User: A binder for this site on the Bacillota 8-oxo-dGTP diphosphatase has to cover hydrophobic side chains while satisfying the polar backbone exposed around them. How does a 63-residue minibinder approach that?

Target sequence: MLEVSAAILEQDGKILICQRSASKSCGLLWEFPGGKKEPHETIAQSLVRECQEELGITICKPVFFADVILPDKNLHLNFFKTAIQSGCLTRKEHAAFAWISPDEIGQYTFCPSDQQMLATVSLNALFQPYSSCQDKD

Starting binder: MKITKEEFEQLREIYDMLMDQYIRYEKLYKRDPGSERIKRKLENLLIQMQFVNKLQFKYLAQQ

This is the structural model for those sequences.
Amino acid sequence: MLEVSAAILEQDGKILICQRSASKSCGLLWEFPGGKKEPHETIAQSLVRECQEELGITICKPVFFADVILPDKNLHLNFFKTAIQSGCLTRKEHAAFAWISPDEIGQYTFCPSDQQMLATVSLNALFQPYSSCQDKD
Amino acid sequence: MKITKEEFEQLREIYDMLMDQYIRYEKLYKRDPGSERIKRKLENLLIQMQFVNKLQFKYLAQQ
Repeated sequence: MLEVSAAILEQDGKILICQRSASKSCGLLWEFPGGKKEPHETIAQSLVRECQEELGITICKPVFFADVILPDKNLHLNFFKTAIQSGCLTRKEHAAFAWISPDEIGQYTFCPSDQQMLATVSLNALFQPYSSCQDKD
Repeated sequence: MKITKEEFEQLREIYDMLMDQYIRYEKLYKRDPGSERIKRKLENLLIQMQFVNKLQFKYLAQQ
């Protein structure tokens, strides 16, 4: 099964969503940024790499949030809560970025796998601040 | 004003159906990017999916 990582980046009570390029599959739909795991990295390591490649940022330690399995597409998406440790968002692959609050999430149309995750999780948990308390453990 | 669980499940099915159409027309548009008919269909599908999505998230916010 293809392993994919995706970042739920939190900042000041908002989360980052990214609009796919018009030239890509599901073009102009919104997603959580990430990508395919490479053979010799962990799923968390793949997220760190993908955030640098796609967004130009270094992320804090990712914390697993949820996963989605799409057996008919042979796809396993792993969503992690994290935050920007350093760098500035750079638009390399995406058509747009948006930092959204809980009352704005319904204004966006998401790619199928991202929509499936959003339909099955607690919205309160999704927007929970990324806590530095996790660094104490 | 409240969305029931049964209504939410129907909204998810409608959303999936609209998304399948969007993906199909997206492929057609890439082969014929001058087509105003396909462009209009894609725009209408986005509007329809956005409407359905607002209702889905209204339900999720009630939970």

Reply: With two helices. Helix 1 runs along the target's S23 to L29 stretch and past P112, while helix 2 lies against target residues I105 to T109 and reaches A119 and L123. Nothing here is measured in a lab; structures and outcomes alike are computed.

User: Would I regret ordering the binder with E26N, K30I and L46M?

Reply: No, predicted binding improves. On helix 1, N26 keeps the glutamate's hydrogen bonds to the target's C26 and G27 backbone, while I30 trades lysine's backbone bonds for packing against target S23. On helix 2, M46 settles against target L29 and T109, which leucine only grazes. Any of the three could be responsible, and together they become the working design.

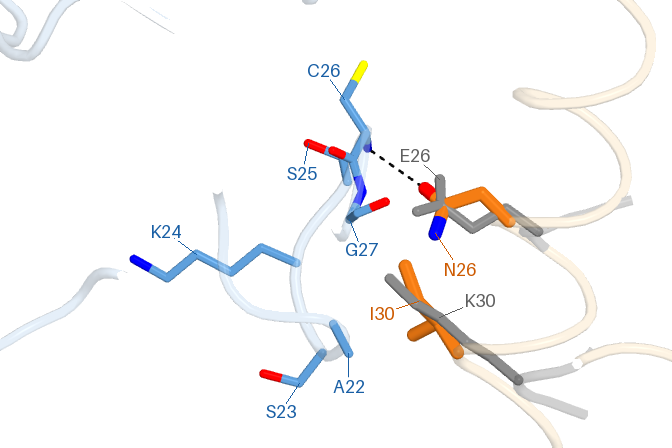
E26N and K30I beside target residues A22 to G27, with old side chains gray, new ones orange and the target blue. Only one of the repeated predictions is pictured each time, with dashes for its possible hydrogen bonds; only those that persist from model to model count as bonds in the text.

User: Hypothetically, would Y22N make binding worse or better?

Reply: Much worse, by prediction. This helix 1 tyrosine lies against target L29 and hydrogen-bonds to the G27 backbone. The variant finds no reliable placement, probably because asparagine is too short to do both jobs.

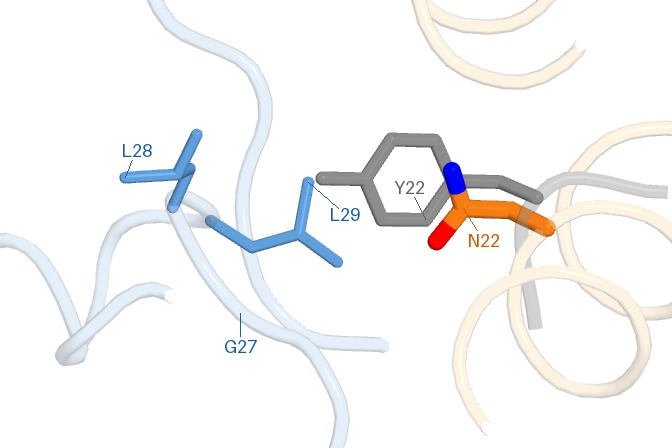
Y22N with target G27, L28 and L29.

User: If I drop F57L from the panel, do I miss a better binder?

Reply: No, expected binding falls steeply. F57 on helix 2 covers target I105, G106, L118 and L123, a largely hydrophobic patch. With leucine the complex is uncertain, which suggests that a smaller nonpolar group cannot substitute for the ring.

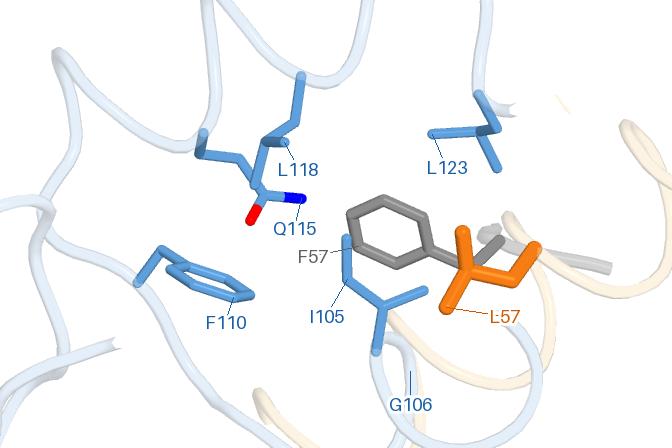
F57L, laid onto the earlier design's pose, with target I105, G106, L118 and L123.

User: True or false: I30Q with L60I would outperform the working design.

Reply: False, it is predicted to fall far short. Q30 exchanges packing on target S23 for hydrogen bonds to the S23 and K24 backbone, and binder N26 stops packing against target C26. On helix 2, I60 touches target A119 and L123 just as leucine does. These contacts don't explain so large a loss.

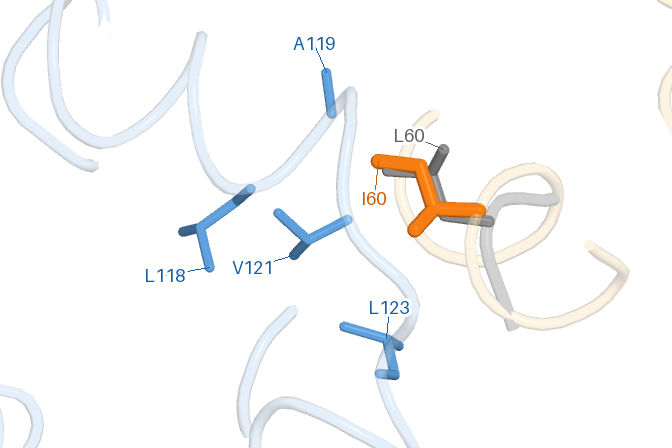
L60I with target L118, A119, V121 and L123.

User: Is L60K alone an order I'd regret?

Reply: No, modelled binding improves, and K60 joins the working design. Lysine keeps the packing against target A119 and L123 and adds hydrogen bonds to the A119 and V121 backbone. Its hydrocarbon stem plausibly stands in for leucine while its amine reaches carbonyls at the end of the target helix. Binder F8 and R12 also come against A119, and Y15 bonds to the target's F110 backbone.

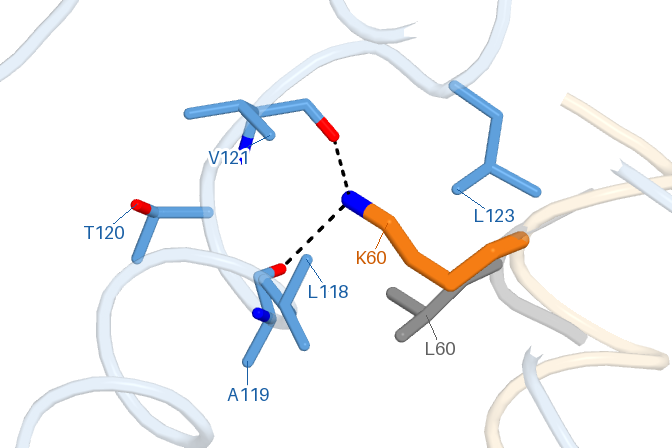
L60K with target A119, V121 and L123.

User: Which way would R12I move binding?

Reply: Sharply down, in the prediction. R12 on helix 1 rests against target A119, whereas isoleucine makes no lasting contact. Binder Y15 also loses a hydrogen bond to target Q115, while Q56 gains one. Arginine's reach may help seat helix 1 in this design.

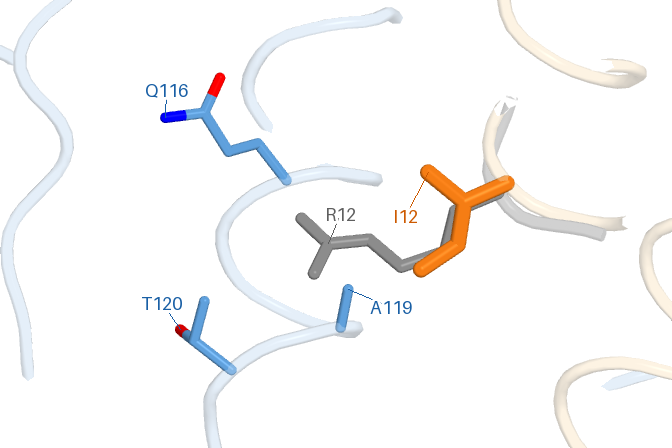
R12I with target Q116, A119 and T120.

User: Would skipping D16M, I23E and F57L together cost me a better binder?

Reply: No, computed binding is far weaker. On helix 1, M16 only brushes target P112, and E23 forms a salt bridge with target K73. L57 keeps just I105 from the phenylalanine's patch. That shrunken contact is the likeliest cause, since F57L also fares badly alone.

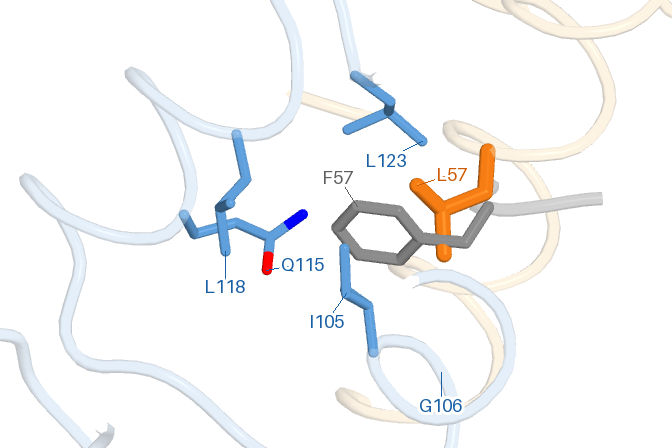
F57L with target I105, G106, L118 and L123.

User: True or false: Q21E, N26L and F57Y together beat the working design.

Reply: False, predicted binding is far worse, and no dependable pose emerges. Binder Q21 has no regular target contact to lose. Leucine cannot make N26's side-chain hydrogen bond to the target's C26 backbone, and tyrosine brings a hydroxyl to F57's hydrophobic patch. Either could hurt, but this variant can't separate them.

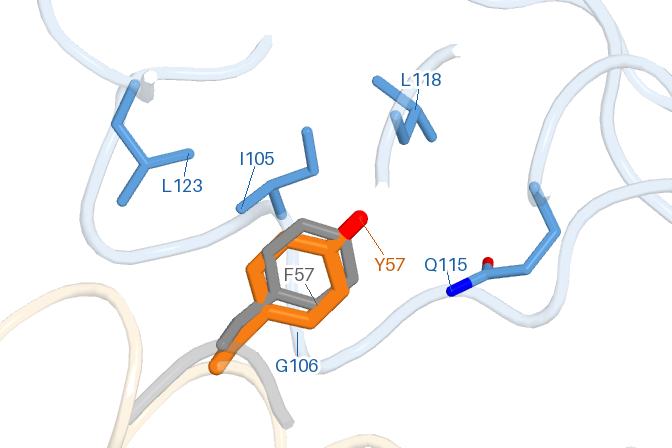
F57Y with target I105, G106, L118 and L123.

User: Would I be sorry to order R12I, N44D and K60N together?

Reply: Probably, as expected binding drops heavily. The complex is too uncertain to read new contacts. N44 on helix 2 has no stable contact beforehand, but R12 and K60 both lie on target A119, so shortening both may loosen that end of the interface.

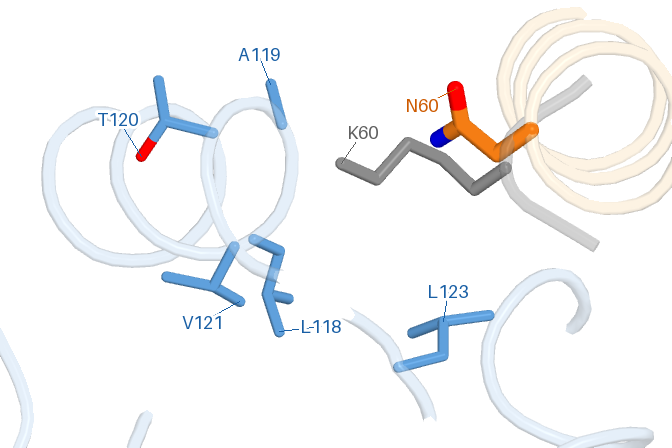
K60N with target A119, V121 and L123.

User: Would I23E with K39M bind worse or better?

Reply: Neither, the prediction is about level. I23 only skims target C26 and P112, whereas E23 pairs with target K73. M39 on helix 2 adds packing against target L28. The new contacts bring no clear net gain, so the working design stands.

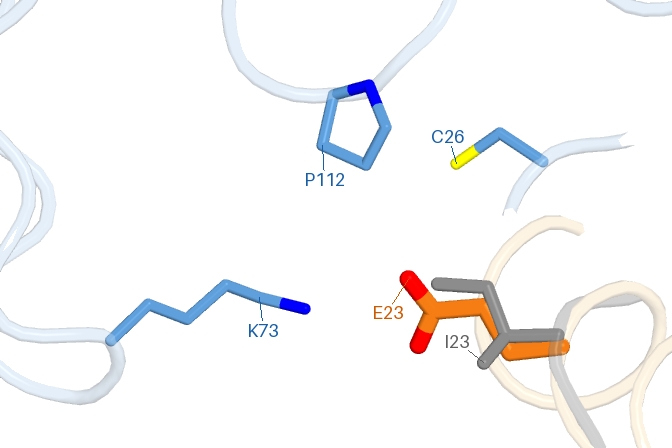
I23E with target C26, K73 and P112.

User: I'm tempted to drop R12I with Q50G. Would I miss a better binder?

Reply: No, modelled binding declines severely. Q50 on helix 2 only brushes target G106, Q107 and T109, and glycine still brushes two of them. I12 again leaves target A119, and Y15 again loses its bond to target Q115. The resemblance to R12I alone suggests that replacement could account for the loss.

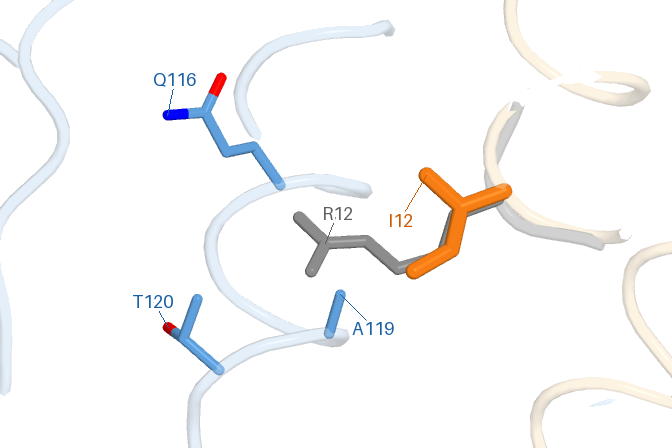
R12I in the Q50G variant, with target Q116, A119 and T120.

User: True or false: M19G with I23E outperforms the working design.

Reply: True, by prediction, and both are carried forward. On helix 1, glycine gives up methionine's packing against target L29 and most of its contact with P112. E23 bridges to target K73, and both E23 and Y22 now pack against target C26, although Y15 loses its T109 contact and Q115 bond. Since I23E brings no gain alongside K39M, removing bulk at position 19 may be what helps, perhaps by letting the helix settle differently. M19G is not isolated, though.

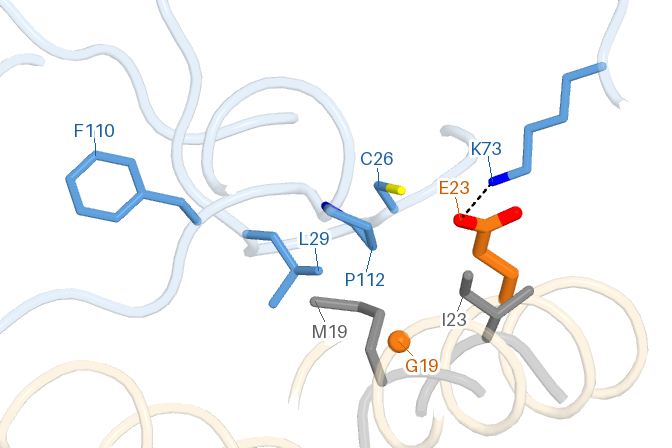
I23E and M19G with target C26, L29, K73 and P112.

User: Is M49H a replacement I'd regret?

Reply: Probably, since computed binding is much worse. M49 on helix 2 packs against target T109, and with histidine no trustworthy pose is found. A rigid, polar ring may fit poorly where a flexible, nonpolar chain lies.

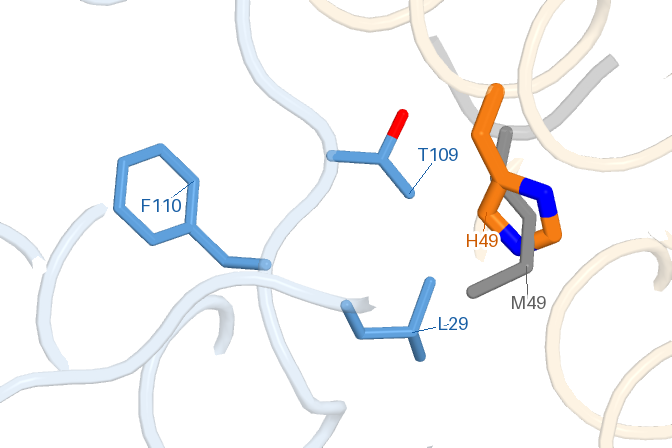
M49H with target L29, T109 and F110.

User: Hypothetically, is N53G worse or better?

Reply: Better, in the prediction, so it enters the working design. N53 on helix 2 hydrogen-bonds to target Q115 and the backbone of I105, G106 and Y108, and packs against F110. Glycine retains only a faint touch on Q115. Meanwhile binder Y15 gains packing on target P112, Q56 packs on Q115, and Q50 moves its backbone bond from G106 to Q107. The asparagine's bonds may not repay the cost of burying it, or its bulk may hinder its neighbors.

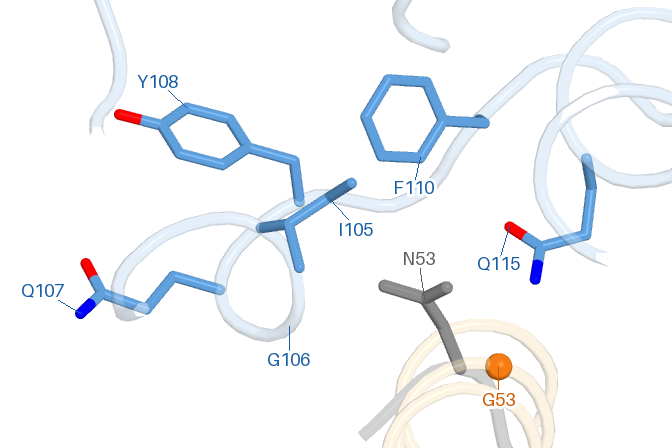
N53G with target I105, G106, Y108, F110 and Q115.

User: Does leaving out Y15Q mean missing a better binder?

Reply: No, predicted binding declines. Y15 on helix 1 bonds to the target's F110 backbone and lies against P112 and Q115. Glutamine merely grazes Q115, and binder F8 and R12 slip off target A119. The ring probably supplies both a packing surface and the reach for that bond.

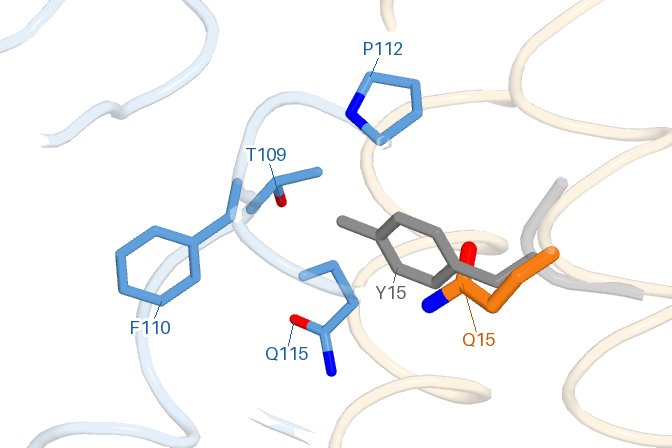
Y15Q with target F110, P112 and Q115.

User: True or false: F8V, R12A and Y22N together surpass the working design.

Reply: False, they are expected to bind less well. All three shorten helix 1 side chains. V8 and A12 lose target A119, while N22 loses the target's C26 and G27 and only skims L29. The earlier Y22N result makes it a suspect, though the other two may contribute.

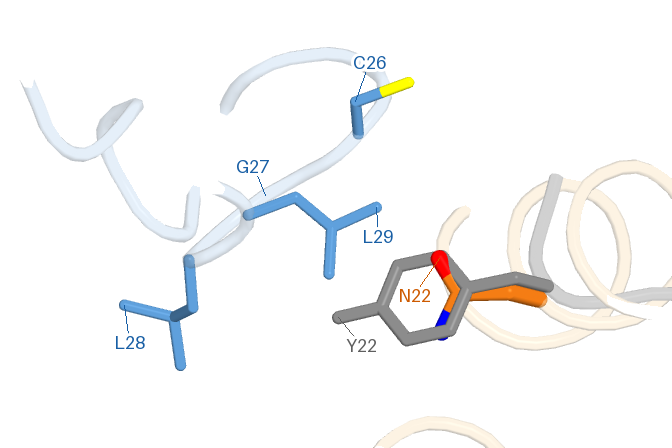
Y22N with target C26, G27, L28 and L29.

User: Would I regret R12I on the current working design?

Reply: Not really, predicted binding is about the same, and R12 stays. Isoleucine loses target A119 as before, but nothing else shifts. The design now carrying G19, E23 and G53 seems less dependent on that contact, so the earlier penalty apparently reflects its context.

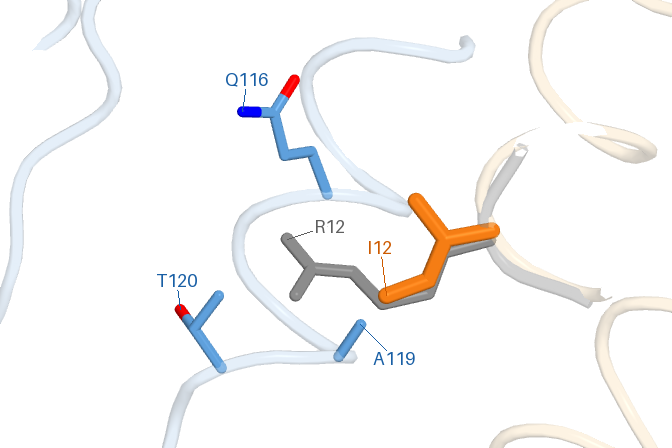
R12I on the later working design, with target Q116, A119 and T120.

User: Which design comes out best overall?

Reply: The one carrying M19G, I23E, E26N, K30I, L46M, N53G and L60K. It has a confidently modelled interface and is predicted to bind far better than the start.

Final binder: MKITKEEFEQLREIYDMLGDQYERYNKLYIRDPGSERIKRKLENLMIQMQFVGKLQFKYKAQQ

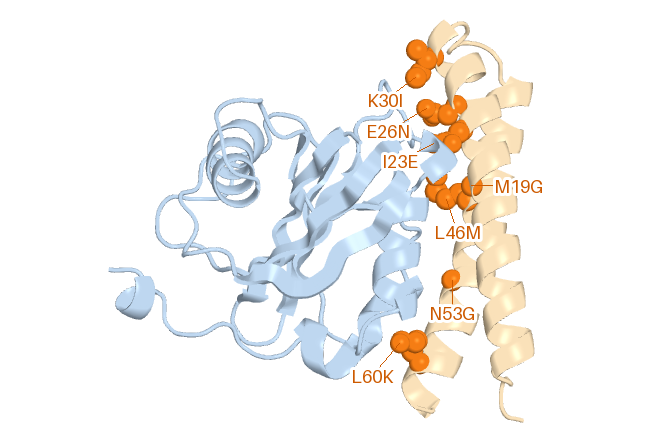
The final complex, with the target pale blue, the binder pale orange and side chains that differ from the start as orange spheres.

User: So what does this target want from a binder?

Reply: The predictions favor three aromatic anchors: Y15 at the target's F110, P112 and Q115, Y22 at C26, G27 and L29, and F57 on the patch around I105 and L118. They favor flexible, nonpolar M49 against target T109, and K60, which both packs and bonds to backbone near A119.

With support only from combined replacements, they also favor N26 for backbone hydrogen bonds, I30 and M46 for packing, and G19 with E23, although the salt bridge to target K73 is absent from the final model. Glycine beats asparagine at position 53, so more hydrogen bonds are not automatically better. R12 is the safer choice, though it matters less in the final design.

The changes to avoid, by prediction, are shrinking any of the aromatic anchors, putting histidine at 49, and combining I30Q with L60I.